An antibody Fv against a Pseudomonas acyl carrier protein

The surface this antibody covers on the Pseudomonas acyl carrier protein is mostly helical, with loops alongside. It mixes acidic and polar side chains with a few hydrophobic ones. All structures and binding outcomes here are computed rather than measured.

Target: MNLAPNFPEDLAMQQLLQLLHEEIGLPEHKTLRLETAINLDLDCDGAEANQLMEALEQGFAVDLNDYDAYRYFQPPVFDVFLKNRAKGRGDKLPLTIGMLYLAIKAQRWDTQTLENL

Starting design: VH: EVQLQESGPSLVKPSQTLSLTCSVTGDSVTSRYSSWIRKFPGNKLEYMGYISQSGDTYYHPSLKSRISITRDTSKNQYYLQLNSVTTEDTATYYCARRYGDYWGQGTSVTVSS VL: DIVLTQSPATLSVTPGDSVSLSCRASQSVGFFLHWYQQKSHESPRLLIKYAKTLQSGIPSRFSGSGSGTDFTLSINSVETEDFGMYFCQQVFSSPYTFGGGTKLEIK

Predicted complex (target, then binder):
């Protein structure tokens, strides 16, 4: 896998990349960047994201009290029937590799800090 | 729910090619990486390799010279070819999703003259 | 290659006993360790992923602990349906490897 030069080379990043490979898959021939968004660039859906975030909490010991999945992923399929009133709803925010890494290093998810990188 | 089913011969002669098929239902074969795992007599498990969502492959280094994993997305199937088999390739072969969150039923293959 | 050593090779217990199965890695695998159950004539079933995460549909009497090189699968109050083989697997680095298994059998 090809990584942009600014990727951290520590164990935390190595483990994060392995987790992403195992749960959602990483492109083998494209360069990954810290700005690469798992929800927008890597086809991670909300159910898969729940699995990843559980691993962040249990494996990396990240406090997720401030994490709100709706900021990054669409609600469940049944909400499609309400979609007619939601036309023009804004795009979901990127959930980036850099955000996940910094949450691991901080041992907590801080939405304001992570979204203003 | 995801289901995987192996098919292929139960007996292969030494030096021949072992060819197995995995049929996938309940999900696309391209949704996550697709794996082959085998279990030898004596309960030893070996992760043989995978084909990724993009079609790239990973193979166990000891098998790299003689293994091929391919797929047919129109049939929702993926395949194992193992060339130049010996009696040491006698095993139960499983297809699996990813590292093993779903497994097929397994197919027993004996390599014997 | 990362070698996973499971012990004991065989564990004989009476239903209702609580047991611990060990998996030791030859080098650190972080939390990238999975546990599988395989009953006779069945395929392996994922019980616990990433050392501690109990999979949906697996009874709460199963739990996992450890990180790095030493891992434990615990079963509180073994039931008759729990007898069979248990394997650990590391997915920290290629090639992915399995332990040799622990057979859990009725005493």
């Amino acid at each position: 896998m090809n990584l942009a030069p600014n990727f951290p080379e520590d164990l935390a990043m190595q483990q994060l990349l392995q987790l992403l490979h195992e749960e959602i898959g990483l492109p083998e021939h494209k360069t990954l960047r810290l700005e690469t968004a798992i929800n927008l660039d890597l086809d991670c859906d909300g159910a898969e994201a729940n699995q990843l975030m559980e691993a962040l909490e249990q494996g990396f010991a990240v406090d997720l009290n401030d994490y709100d999945a709706y900021r990054y992923f669409q609600p469940p399929v049944f909400d499609v029937f309400l979609k007619n009133r939601a036309k023009g709803r804004g795009d979901k925010l990127p959930l980036t590799i850099g955000m996940l890494y910094l949450a691991i290093k901080a041992q907590r998810w801080d939405t304001q800090t992570l979204e203003n990188l | 729910e995801v289901q995987l089913q192996e098919s292929g011969p139960s007996l292969v002669k030494p030096s021949q090619t072992l060819s197995l098929t995995c049929s996938v239902t309940g999900d696309s074969v391209t949704s996550r990486y697709s794996s082959w795992i085998r279990k030898f007599p004596g309960n030893k498990l070996e992760y043989m390799g995978y084909i990724s969502q993009s079609g790239d492959t990973y193979y166990h280094p000891s098998l790299k010279s003689r293994i091929s994993i391919t797929r047919d997305t129109s049939k929702n199937q993926y395949y194992l070819q193992l060339n130049s088999v010996t009696t040491e390739d006698t095993a139960t072969y499983y297809c699996a999703r990813r590292y093993g969150d779903y497994w097929g039923q397994g197919t027993s293959v004996t390599v014997s003259s | 290659d990362i070698v996973l050593t499971q012990s004991p090779a065989t564990l004989s217990v009476t239903p209702g006993d609580s047991v611990s199965l060990s998996c030791r890695a030859s080098q650190s695998v972080g939390f990238f360790l999975h546990w599988y159950q395989q009953k006779s004539h069945e395929s392996p079933r994922l019980l616990i992923k990433y050392a501690k995460t109990l999979q949906s549909g697996i009874p709460s009497r199963f739990s996992g602990s450890g990180s790095g090189t030493d891992f434990t699968l615990s079963i509180n109050s073994v039931e008759t349906e729990d007898f069979g083989m248990y394997f650990c697997q590391q997915v920290f680095s290629s090639p992915y490897t399995f332990g040799g298994g622990t057979k859990l059998e009725i005493k």

Numbering runs sequentially along each chain. Binder residues carry VH or VL, and unprefixed residues belong to the target. Each variant is compared with the baseline, the best design so far.

Does the variant with VH Y50→S and VL K52→Q bind more tightly than the starting design? Prediction: no, far less tightly. VH Y50 in CDR-H2 hydrogen-bonds to H21, while VL K52 in CDR-L2 only grazes Q58. The variant has no reliable pose. Serine may be too short to reach H21, but the two changes cannot be judged separately.

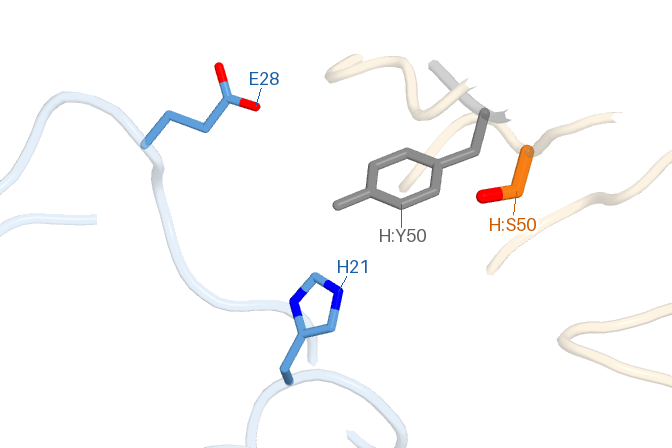
VH Y50→S near target H21 and E28, with the old side chain gray, the new one orange and target residues blue. In every panel, a dashed line is a polar contact in that particular model; the description keeps to bonds found in a majority of the models.

Would VL F32→Y make binding worse or better? Prediction: much worse. This CDR-L1 phenylalanine rests against Q15, Q18 and L19, and with tyrosine the complex cannot be modelled with confidence. The added hydroxyl may be crowded, or buried without a partner.

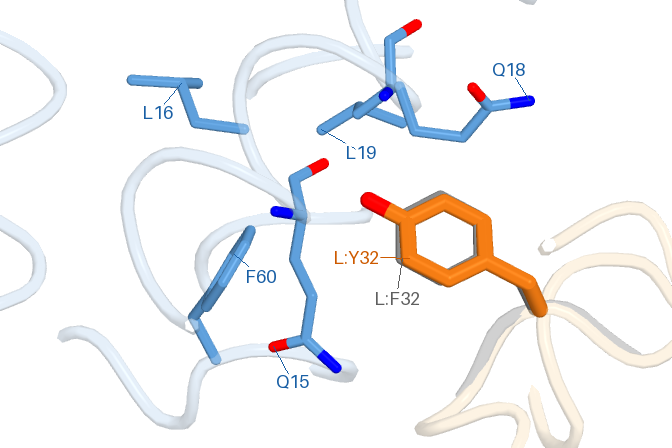
VL F32→Y, laid onto the earlier pose, with target Q15, L16, Q18, L19 and F60.

Is VH D56→L with VH R98→M an upgrade or a downgrade? Prediction: a large downgrade. VH D56 in CDR-H2 lies against the similarly charged E28, and VH R98 in CDR-H3 forms a salt bridge with E23. With both neutral, no dependable pose emerges. Losing the bridge is a plausible cause, though either change could contribute.

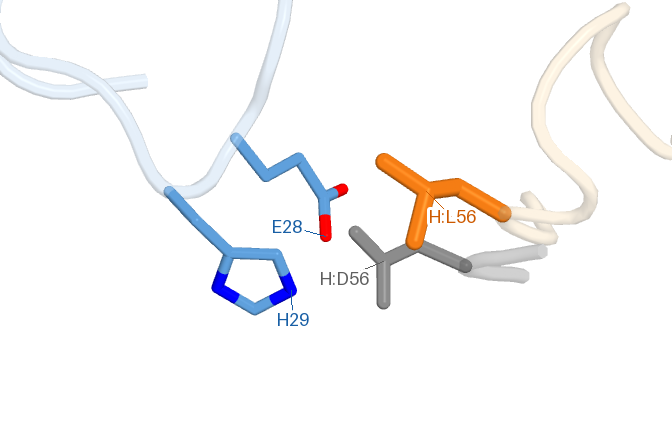
VH D56→L beside target E28 and H29.

Does VH D56→A tighten binding? Prediction: no, it loosens it. Alanine removes the like charge but hardly reaches E28, and VH Y50 loses its hydrogen bond to H21. The lost contacts seem to outweigh any relief from repulsion.

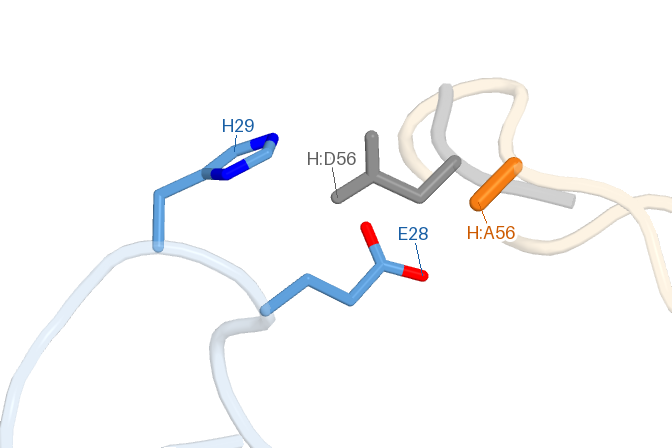
VH D56→A beside target E28 and H29.

Would VH Y33→V hurt or help? Prediction: it hurts greatly. The CDR-H1 tyrosine lies against E22 and hydrogen-bonds to it, whereas the valine variant finds no convincing pose. A short, nonpolar side chain presumably cannot replace that interaction.

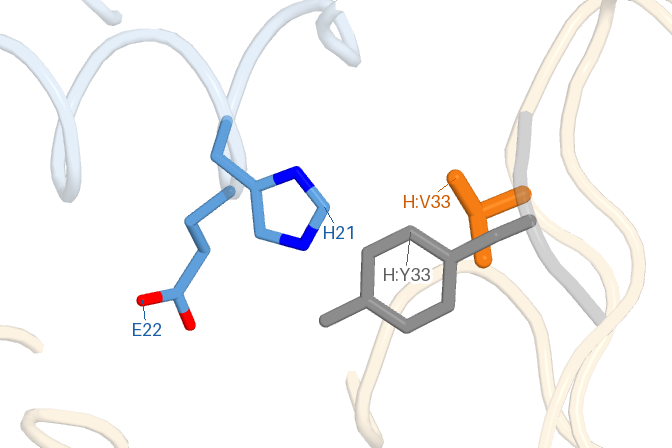
VH Y33→V near target H21 and E22.

Is VH D56→H an upgrade or a downgrade? Prediction: a downgrade. Histidine keeps the packing against E28 without the negative charge, so the contacts do not explain the loss. The starting design remains the baseline.

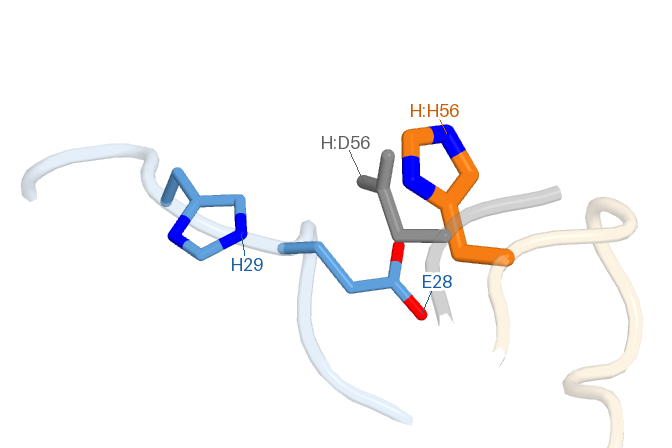
VH D56→H beside target E28 and H29.

Does the variant with VL V91→T and VL F92→S bind more tightly? Prediction: yes, more tightly. In CDR-L3, threonine keeps valine's backbone hydrogen bond to Q18 and adds packing and a hydrogen bond with E22. Serine gives up phenylalanine's packing on L11 and Q14 and only brushes Q18.

Elsewhere, VH Y33 shifts from E22 to H21, VH R32 gains a bond to the D43 backbone, and VH R98 loses its bridge to E23. A hydroxyl beside an acid is an attractive explanation, but neither change is tested alone. Both enter the baseline.

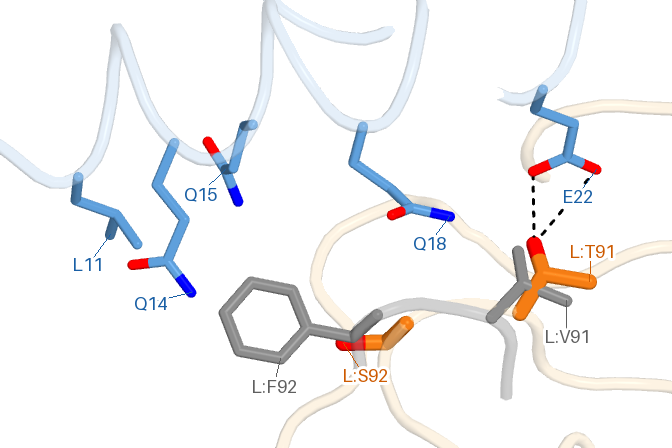
VL V91→T and VL F92→S with target L11, Q14, Q15, Q18 and E22.

Would VH Y99→F with VL K49→S make binding worse or better? Prediction: worse. In this baseline, VH Y99 in CDR-H3 hydrogen-bonds to H21 and lies against E22, while the framework residue VL K49 pairs with E23. Phenylalanine scarcely meets E22, and serine makes no lasting contact. VH R32 also lets go of the I24 and D43 backbone, so several losses could share the blame.

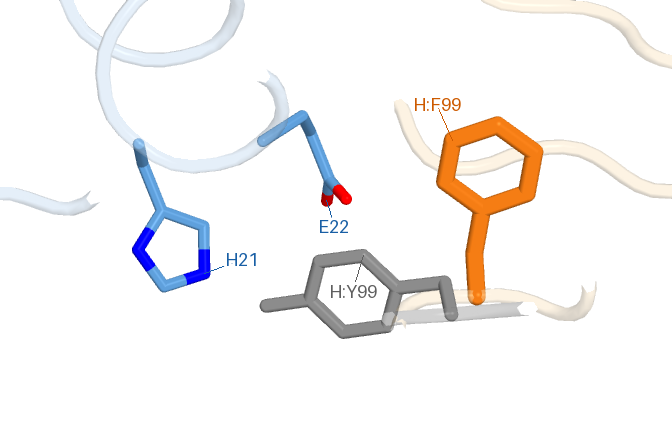
VH Y99→F near target H21 and E22.

Is VH R32→K an upgrade or a downgrade? Prediction: a large downgrade. The CDR-H1 arginine forms a salt bridge with E48, packs against I24 and hydrogen-bonds to the backbone of I24 and D43. Lysine retains only contact with E48, including the bridge. Charge alone appears insufficient, since arginine's broad guanidinium group can serve several partners at once.

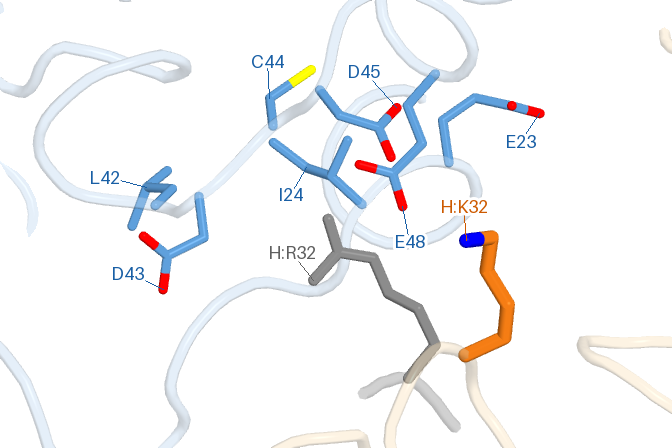
VH R32→K among target E23, I24, L42, D43, C44, D45 and E48.

Does VL Y50→F tighten binding? Prediction: no, it loosens it greatly. Either ring at this CDR-L2 position contacts L19, E22, E23 and A55, but only tyrosine hydrogen-bonds to E23. The bond from VL H34 to E22 also disappears. With the packing preserved, the hydroxyl looks important, probably because it satisfies a partly covered carboxylate.

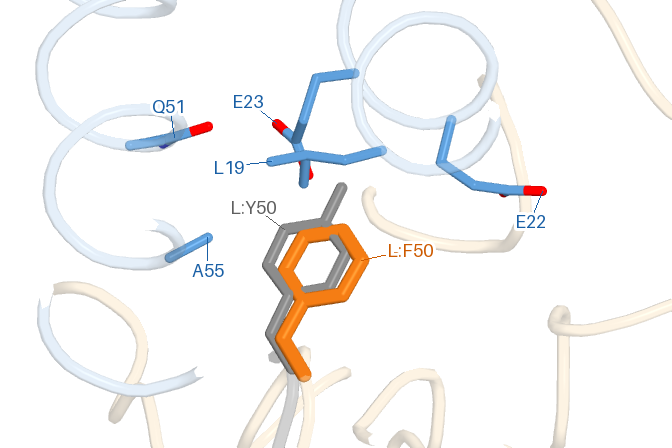
VL Y50→F with target L19, E22, E23, Q51 and A55.

Would VH Y33→R with VL T53→I make binding worse or better? Prediction: better. The tyrosine here touches H21 and G25 and hydrogen-bonds to H21. Arginine bonds to both the side chain and backbone of H21 and adds a salt bridge with E22. In CDR-L2, isoleucine trades threonine's hydrogen bond to Q58 for packing that extends from E54 to A55 and Q58. Charge pairing and broader nonpolar contact could each help, and both changes are carried forward.

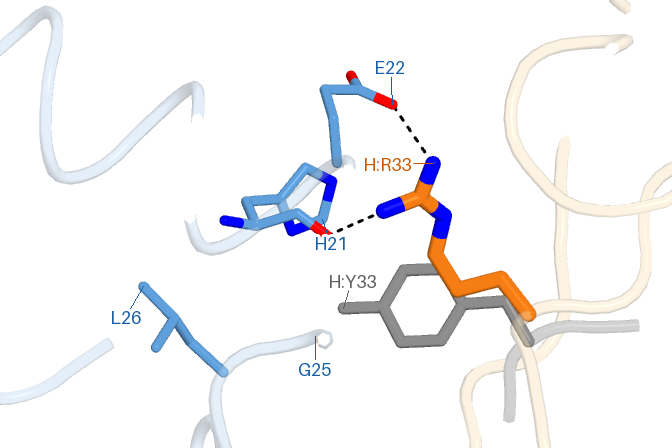
VH Y33→R with target H21, E22, G25 and L26.

Is VH R33→P with VL K52→T an upgrade or a downgrade? Prediction: a large downgrade, with no trustworthy pose. Proline cannot reproduce arginine's bonds to H21 and E22 and may distort the loop. VL K52 only skims Q58, making the proline the likelier cause, though that is not isolated.

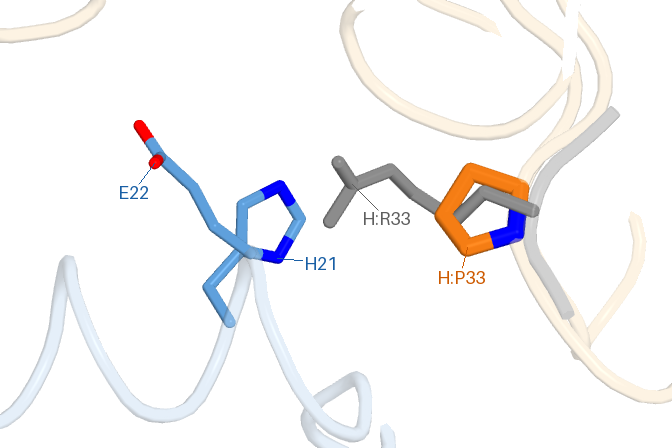
VH R33→P near target H21 and E22.

Does the variant with VH R32→Y and VL Y96→N bind more tightly? Prediction: no, far less tightly. VH R32 pairs with E48, while VL Y96 in CDR-L3 lies against E22 and hydrogen-bonds to it and Q18. Neither replacement holds a steady contact. One lacks the charge and the other probably lacks the reach, and their shares of the loss are unknown.

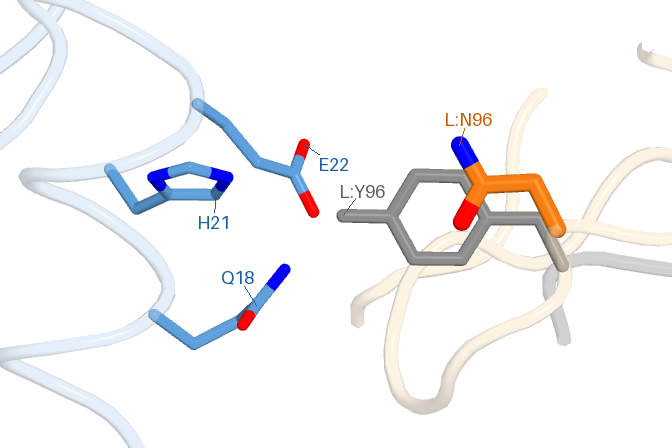
VL Y96→N near target Q18, H21 and E22.

Would VH R33→T with VL Y50→F hurt or help? Prediction: it hurts. Threonine loses arginine's hold on H21 and E22, and phenylalanine still packs on L19 and E23 but lacks the hydrogen bond to E23. VH D101 also comes near E23, acid against acid. New bonds from VH Y99 to H21 and VL T91 to E22 apparently do not compensate.

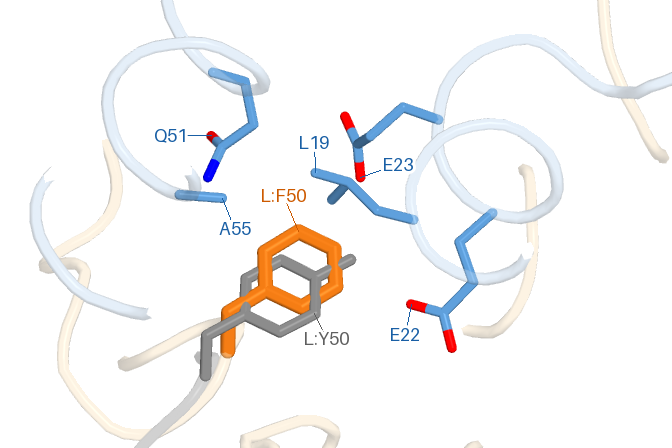
VL Y50→F with target L19, E22, E23, Q51 and A55.

On the present baseline, is VH R32→K an upgrade or a downgrade? Prediction: a downgrade. Lysine keeps the bridge to E48 but loses arginine's packing there, and VH Y50 stops packing on H21. The penalty is milder than before, perhaps because this baseline's arginine has no steady bonds to the target backbone to lose.

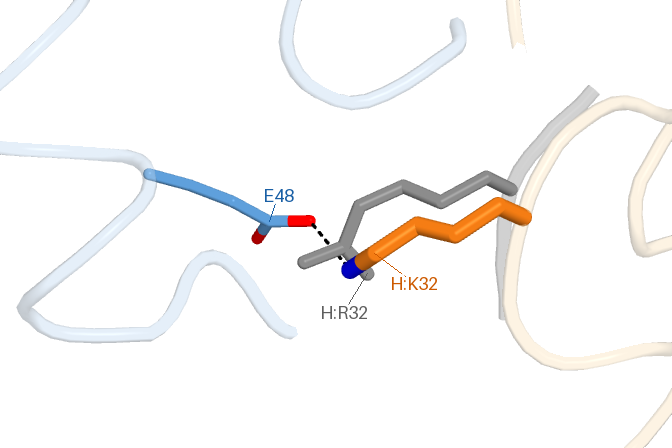
VH R32→K beside target E48.

Does VH Y99→L tighten binding? Prediction: yes. Leucine rests on E22 as tyrosine does, so the differences lie elsewhere. VH Y50 gains a hydrogen bond to H21, VL Q55 gains one to Q51, and VL T91 packs on E22. Some packing on H21 is lost, as is a bond from VH R98 to the E23 backbone. The smaller side chain may let its neighbors settle better, and the change is kept.

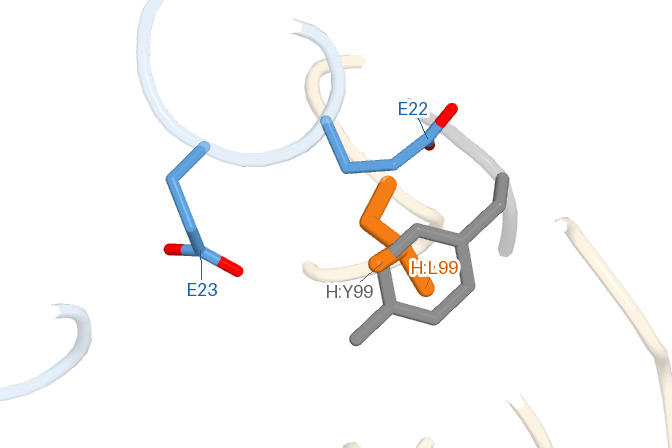
VH Y99→L near target E22 and E23.

This variant is the best overall, carrying VH Y33→R, VH Y99→L, VL T53→I, VL V91→T and VL F92→S. It is predicted to bind far better than the starting design, with a confidently modelled interface.

Final design: VH: EVQLQESGPSLVKPSQTLSLTCSVTGDSVTSRRSSWIRKFPGNKLEYMGYISQSGDTYYHPSLKSRISITRDTSKNQYYLQLNSVTTEDTATYYCARRLGDYWGQGTSVTVSS VL: DIVLTQSPATLSVTPGDSVSLSCRASQSVGFFLHWYQQKSHESPRLLIKYAKILQSGIPSRFSGSGSGTDFTLSINSVETEDFGMYFCQQTSSSPYTFGGGTKLEIK

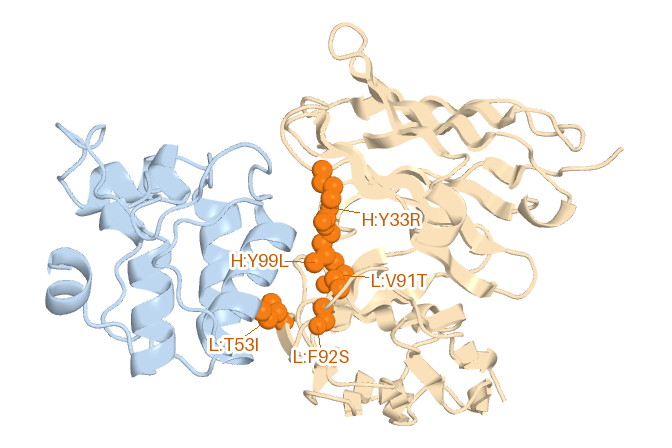
The final complex, with the target pale blue, the binder pale orange and side chains that differ from the start as orange spheres.

What does this target want from a binder? The predictions favor long positive side chains facing its acids: VH R32 and VH R98 at E48, VH R33 at E22, and VL K49 at E23. The clearest case is VH R32, where arginine beats lysine and also reaches the target backbone. They favor tyrosine hydroxyls at VL Y50 for E23 and, on evidence from paired changes, at VL Y96 for Q18 and E22 and VH Y50 for H21.

Nonpolar contact comes from VL F32 on Q15, Q18 and L19, VH L99 on E22, and the untested VL F31 on G59 and F60. VL I53 against E54, A55 and Q58 and VL T91 at Q18 and E22 are also favored, though each arrives with a second change.

The predictions argue against adding a hydroxyl to VL F32, removing one from VL Y50, or putting a short side chain at VH position 33. They also favor keeping VH D56, which hydrogen-bonds to H29 in the final model and outperforms alanine and histidine despite its like charge beside E28.